# Mutating an antibody Fv against YaaA

The target is the S4 domain-containing protein YaaA.

Target sequence: MKEVKISTEYIKLDQFLKWVGVCDTGVDAKHFILDGNVKVNGELELRRGRKLYPEDKVEAGGTQFLVK

Starting Fv, with heavy (H:) and light (L:) chains each numbered sequentially: VH: QVQLQQWGAGLLKPSETLSLTCAVYGGSISDDFWSWIRQPPGKGLEWIGEINFNLFEMYNPSLKSRVTMSVDTSKNQFSLKVSSVTAADTAVYFCARREFLSSIIDVWGKGTTVTVSS VL: QSVLTQPPSASGTPGQRVSISCSGSSSNIGYGSVWWYQQLPGTAPKLLIFSNNKRPSGVPDRFSGSKSGTSASLAISGLRSEDEADYYCAAFDFSLGGRVFGTGTKVTVL

Computed backbone of the complex, before any changes:
């Protein structure tokens, strides 16, 4: 599990995927999310604007991240 | 426009620690992600890892146990250390920038040749 | 053990079209974007293609990329002598949790 520290209250899911470098653009992130490739806290997430707070767990494909 | 200048010891003996430094010009170390990539003689590129000053570290799993990266914001520099080197660590080492909120590594240093004697 | 596999070489005469394959897996190309880098002899790599098929400013449109399933391809149309270089695909591998480069292809202009 890879820890990702944020300096803001939250980060949106599409911004998160670009931040960690798995998606190049917002459109790429939108499609990645809508294709069902993301779970947040073990549940399928289809919303690109999902707010991620400290202690949220993001699974993008087979890679797991912990927001801190 | 961001530019990178890198330096470090070019000739090492086995078991020594490789230490390389990369300076950032035309930008701030705090703004982006900073990567190291190496290329053994006559071979392809191998991603070593990347670091942000506060928020994010990622390492090639095959190298993680021997690699340390750091950022010095006061000097606008970032560094790579590889411990317990062998001849297999002989390569050209590149520092590079991954732009903030992007997966794109778009600015590269010129490379530093590191040779580990057999 | 290479995660992204490319042919070791490709060649053509000026004006021809050359294609380079990049074979990956569902854990990398199947999930995400593909990048291509050009490395001229004795120089650092240069970004040629990002987001599978997009060109940065300054890259000629005779370079094009595509992705299908777990594979990607770089095409060089109108081959020129200055295109003689090494070419690398790259991707994020979601199983390893890191970036991987392809094995590289040396393009020779005959």

All structures and effects on binding described here come from computation, not measurement.

## H:S103G

What happens when serine H:S103 in CDR-H3 becomes glycine?

The mutation is computed to be unfavorable against the starting design, which remains the reference. The serine lies against target G21 and D24 and hydrogen-bonds to D24, whereas the mutant cannot be placed reliably. Glycine has no hydroxyl to offer an aspartate and also loosens the backbone, and either effect could matter.

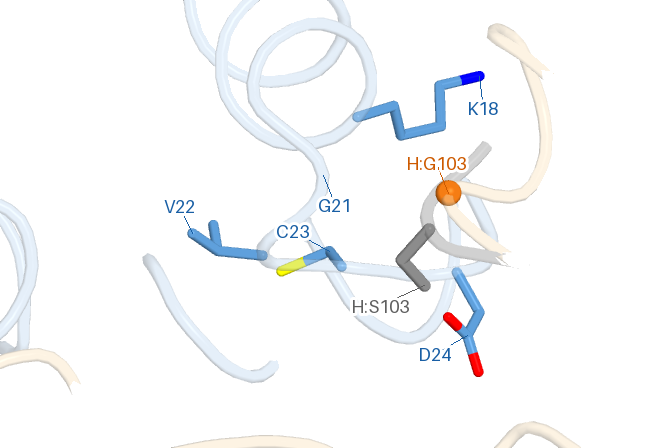
H:S103G overlaid on the reference pose near target K18, G21, V22, C23 and D24, with the old side chain gray, the new one orange and target residues blue. These views use one predicted model apiece and draw its polar contacts as dashes; the text goes by what most predictions agree on, which may be fewer bonds.

## L:R99N

How does asparagine fare in place of L:R99 in CDR-L3?

It is computed to be strongly unfavorable, so arginine stays. In the reference, the arginine hydrogen-bonds to the backbone of target G21; the mutant's pose is uncertain. Asparagine can donate hydrogen bonds too, but it may lack the length or positive charge this site needs.

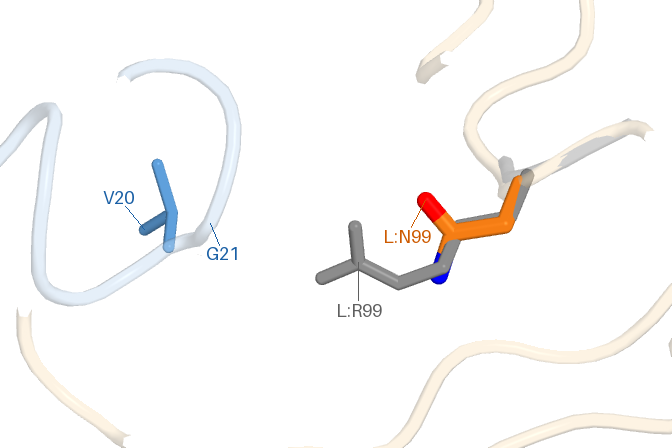
L:R99N laid onto the reference pose beside target V20 and G21.

## H:L101D

What does aspartate do at H:L101 in CDR-H3?

This mutant is computed to be unfavorable and is set aside. Leucine rests against target W19, a natural pairing of a hydrocarbon side chain with an indole ring. The mutant's contacts are unresolved, but a charged group that prefers water is probably a poor partner for that ring.

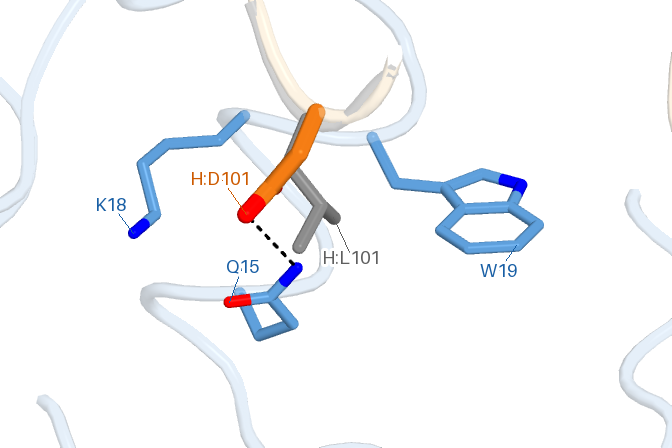
H:L101D with target Q15, K18 and W19.

## H:I104T

Does it matter if H:I104 in CDR-H3 becomes threonine?

Yes, the change is computed to be unfavorable, and isoleucine is retained. It only grazes target D24, and the mutant has no dependable pose, so the contacts do not explain the result. The larger, more hydrophobic isoleucine might help support the loop.

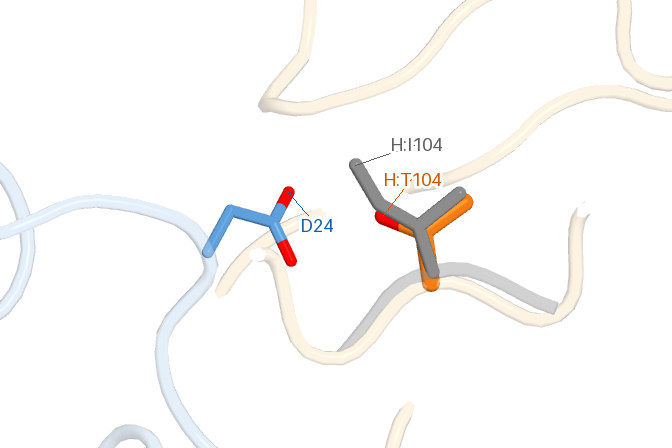
H:I104T superimposed on the reference pose next to target D24.

## L:F94T

What follows from replacing L:F94 in CDR-L3 with threonine?

The computed effect is unfavorable, leaving the reference unchanged. Phenylalanine nestles among target V22, F32, A60 and G61 while its backbone hydrogen-bonds to target T63. No clear binding arrangement emerges for the mutant. A small, polar threonine presumably cannot cover this nonpolar patch as the ring does.

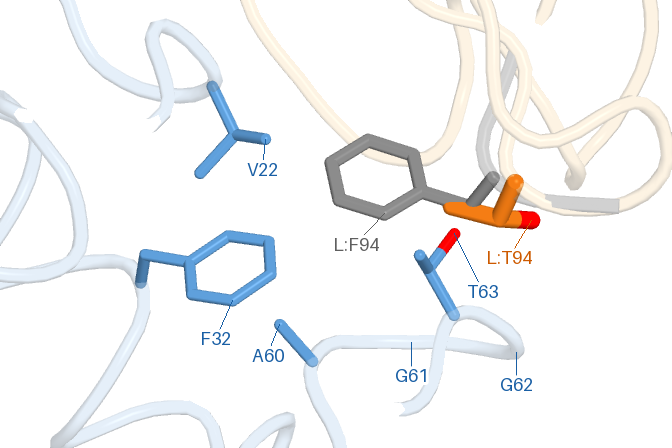
L:F94T on the reference pose among target V22, F32, A60, G61, G62 and T63.

## L:R99A

How does alanine compare with arginine at L:R99 in CDR-L3?

Alanine is computed to be strongly unfavorable and is not kept. Its methyl group cannot stand in for arginine's hydrogen bonding to the target G21 backbone, and the mutant's placement is doubtful. With both asparagine and alanine costly, the position appears to depend on arginine's reach, bulk or charge.

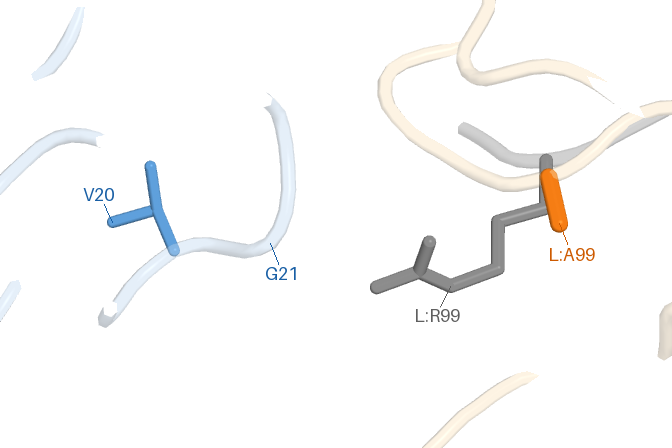
L:R99A overlaid on the reference pose near target V20 and G21.

## L:S33D

What if L:S33 in CDR-L1 becomes aspartate?

The substitution is computed to be unfavorable, and serine remains. It sits at the very edge of contact with target D24 and D28, both acidic. An added negative charge would plausibly repel them, although the mutant yields no trustworthy pose in which to check this.

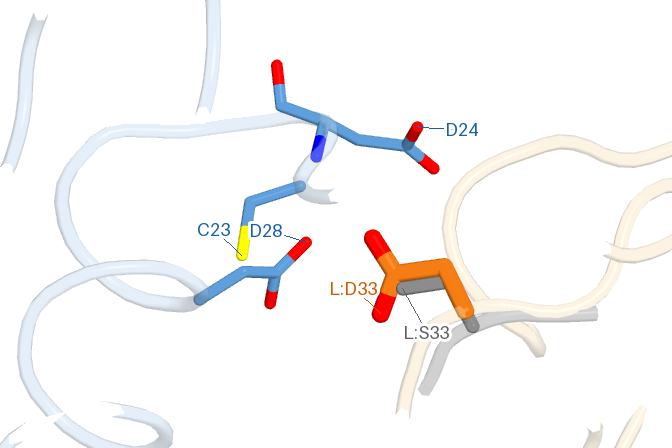
L:S33D laid onto the reference pose with target C23, D24 and D28.

## H:S102L

How does the design respond to leucine at H:S102 in CDR-H3?

The response is computed to be unfavorable, so the reference stands. Serine lightly brushes target K18, G21, C23 and D24, while leucine's position cannot be established. Light contact need not mean spare room, and a bulky, branched side chain may crowd this stretch of the target.

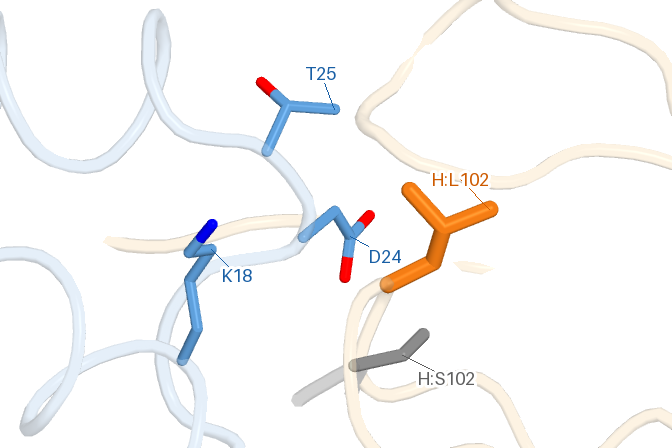
H:S102L placed on the reference pose near target K18, D24 and T25.

## L:F94Y

What is the effect of tyrosine at L:F94 in CDR-L3?

Tyrosine is computed to be unfavorable and is dropped. It preserves the aromatic ring that meets target V22, F32, A60 and G61 in the reference, yet the mutant's pose is unreliable. The added hydroxyl may be too large or too polar for the patch. Taken with threonine, this suggests a preference for a fully nonpolar ring.

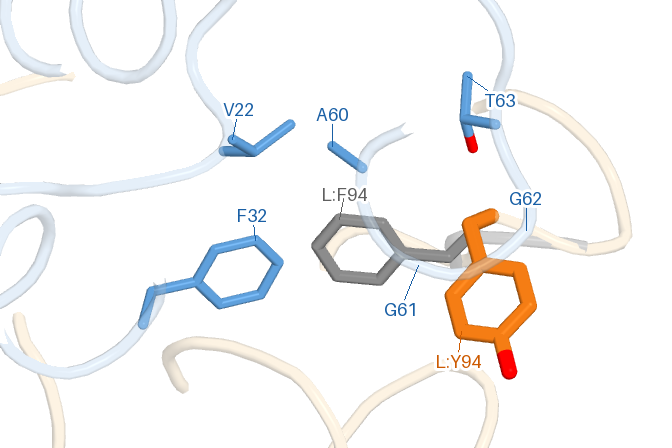
L:F94Y superimposed on the reference pose with target V22, F32, A60, G61, G62 and T63.

## L:F92N

What comes of exchanging L:F92 in CDR-L3 for asparagine?

The exchange is computed to be unfavorable, and phenylalanine keeps its place. Its ring leans on target V22, which L:F94 also touches. The mutant's contacts are uncertain, but a small polar amide would likely give this valine less hydrophobic cover.

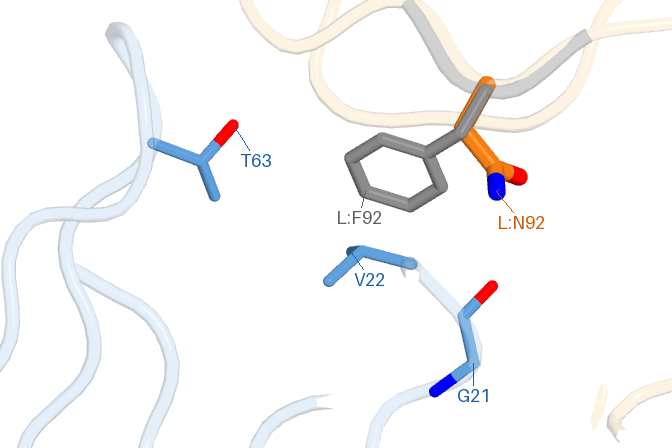
L:F92N on the reference pose beside target G21, V22 and T63.

## H:L101K

How does lysine fare at H:L101 in CDR-H3?

It is computed to be unfavorable, so leucine stays. The reference has leucine against target W19, while the mutant has no well-defined placement. Since charges of both signs do worse here, the simplest inference is that the tryptophan is better served by an uncharged, hydrophobic neighbor.

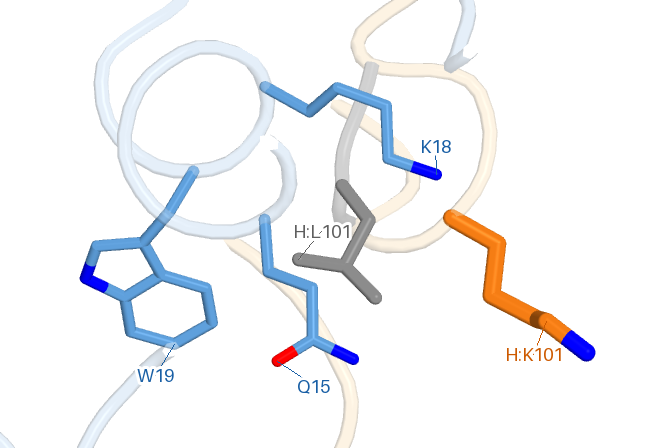
H:L101K with target Q15, K18 and W19.

## H:M58Y

What happens with tyrosine in place of H:M58 in CDR-H2?

This mutation is computed to be unfavorable and is not carried forward. Methionine lies against target K2, and its flexible chain may adapt to the lysine more easily than a broad, rigid ring can. Without a reliable pose for the mutant, that reading is tentative.

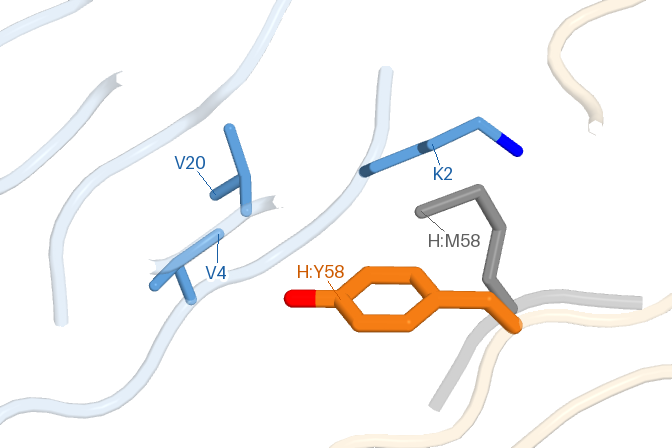
H:M58Y overlaid on the reference pose near target K2, V4 and V20.

## L:D93L

Does it matter if L:D93 in CDR-L3 becomes leucine?

The change is computed to be roughly neutral, and the reference keeps aspartate. That residue scarcely reaches target T63, and leucine makes no consistent target contact, which fits a peripheral position. The mutant also loses the hydrogen bond from L:R99 to the target G21 backbone. This hints that the arginine's value involves more than that bond.

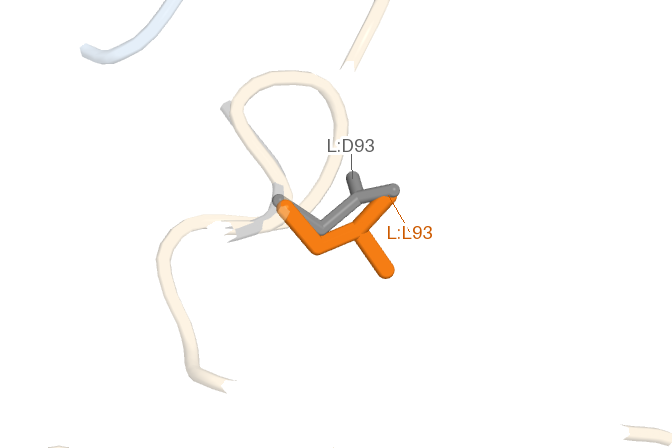
L:D93L, with no target residue near enough to be drawn.

## L:Y31L

What does leucine do at L:Y31 in CDR-L1?

The mutation is computed to be strongly favorable, and this mutant becomes the reference. Tyrosine presses against target F32, N37 and G61, whereas leucine only skims them. Elsewhere, H:N54 gains a hydrogen bond to the backbone of target K5, and H:R98 comes to rest against target G21.

Local contact thus decreases while the heavy chain engages more closely. One possible reason is that the bulky tyrosine holds the Fv slightly off the target, and the smaller leucine lets it settle.

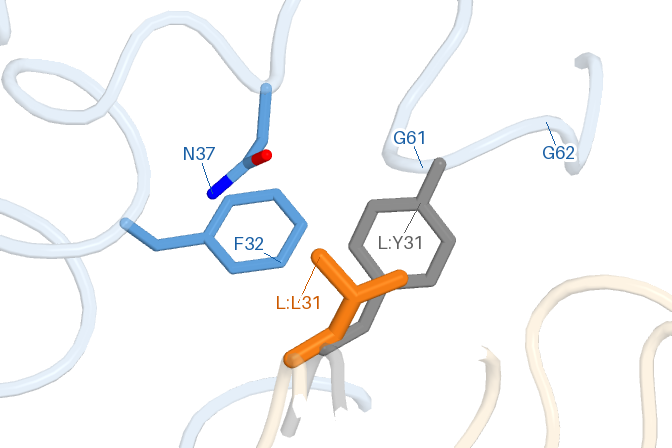
L:Y31L with target F32, N37, G61 and G62.

## H:N54T

With L:Y31L in place, what if H:N54 in CDR-H2 becomes threonine?

Threonine is computed to be favorable, making L:Y31L/H:N54T the reference. Asparagine sits against target K5 and hydrogen-bonds to its backbone; threonine gives up that bond and makes only glancing contact with target K5 and W19. These contacts do not account for the gain. A compact, beta-branched residue may simply suit the shape of the loop.

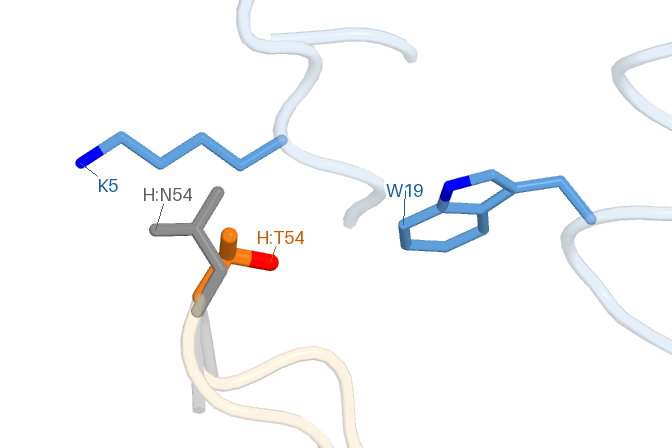
H:N54T with target K5 and W19.

## H:F100A

How does alanine compare with phenylalanine at H:F100 in CDR-H3?

Alanine is computed to be unfavorable, and the reference is unchanged. Both residues contact target W19, but in the mutant H:F56 loses its own contact with that tryptophan, while H:T54 moves into firmer contact with target K5. The larger ring probably helps maintain the hydrophobic cluster around W19, a loss that the K5 contact does not seem to offset.

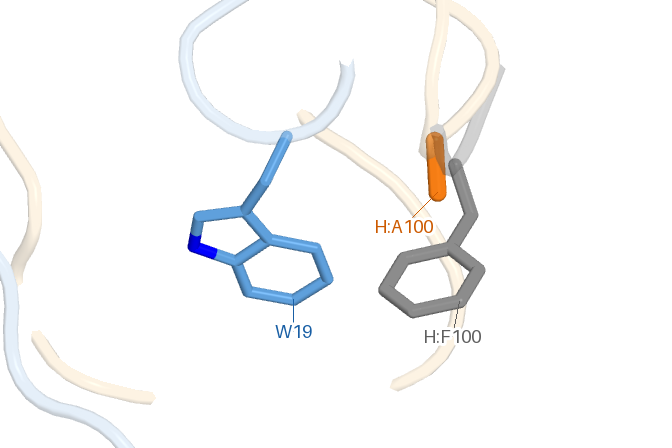
H:F100A beside target W19.

## H:S103G on L:Y31L/H:N54T

What does glycine do at H:S103 in CDR-H3 on this reference?

Here it is computed to be strongly unfavorable, and serine is retained. The serine still touches target G21 and hydrogen-bonds to target D24, and the mutant again cannot be positioned with confidence. A penalty in both backgrounds supports a role for the hydroxyl, though added loop flexibility remains another explanation.

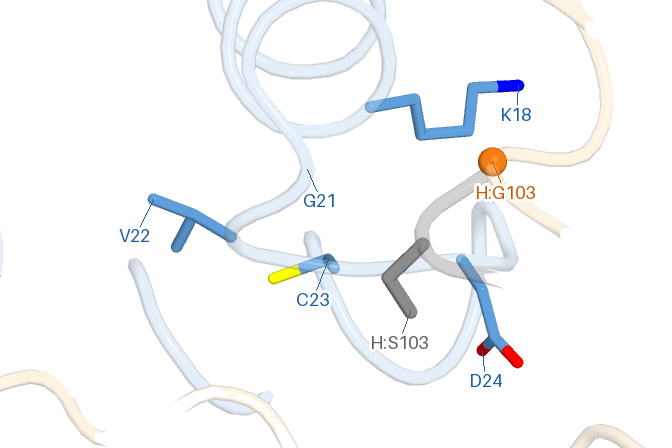
H:S103G with target K18, G21, V22, C23 and D24.

## L:Y31L/H:N54T

Which design comes out best overall?

The double mutant L:Y31L/H:N54T does. It is computed to be strongly favorable relative to the start, and its interface is predicted with confidence.

Final sequence: VH: QVQLQQWGAGLLKPSETLSLTCAVYGGSISDDFWSWIRQPPGKGLEWIGEINFTLFEMYNPSLKSRVTMSVDTSKNQFSLKVSSVTAADTAVYFCARREFLSSIIDVWGKGTTVTVSS VL: QSVLTQPPSASGTPGQRVSISCSGSSSNIGLGSVWWYQQLPGTAPKLLIFSNNKRPSGVPDRFSGSKSGTSASLAISGLRSEDEADYYCAAFDFSLGGRVFGTGTKVTVL

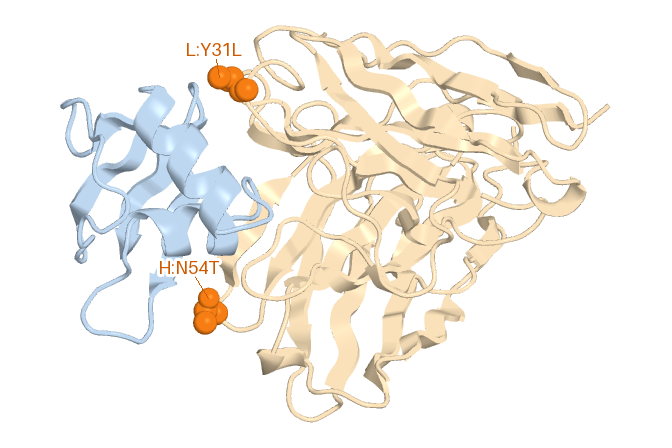
The whole final complex, with the target pale blue, the binder pale orange and the side chains that differ from the start as orange spheres.

What does this target want from a binder?

The predictions favor hydrophobic cover for its nonpolar patches. Target W19 is surrounded by H:F33, H:F56, H:F100 and H:L101, with H:R98 bonding to its backbone. Among the residues tried, a large ring is preferred at H:100 and an uncharged leucine at H:101. Target V22 is covered by L:F92 and L:F94, the latter extending to target F32, A60 and G61, and phenylalanine is favored at both positions.

On the polar side, the modelled interface offers neutral hydrogen-bond partners to the acids: H:S103, L:W35 and L:S51 for target D24, and L:S33 and L:S51 for target D28. A small serine suits H:102, whose backbone bonds to that of target K18 in the final design. The largest predicted penalties come from replacing L:R99 or H:S103, which argues for keeping a long, basic side chain at the first and a small hydroxyl at the second.

The predictions disfavor charge at H:101, an acid at L:33, extra bulk at H:58 or H:102, polar groups at L:92 or L:94, and threonine at H:104. They favor leucine at L:31 and threonine at H:54, even though each touches the target more lightly than the residue it replaces.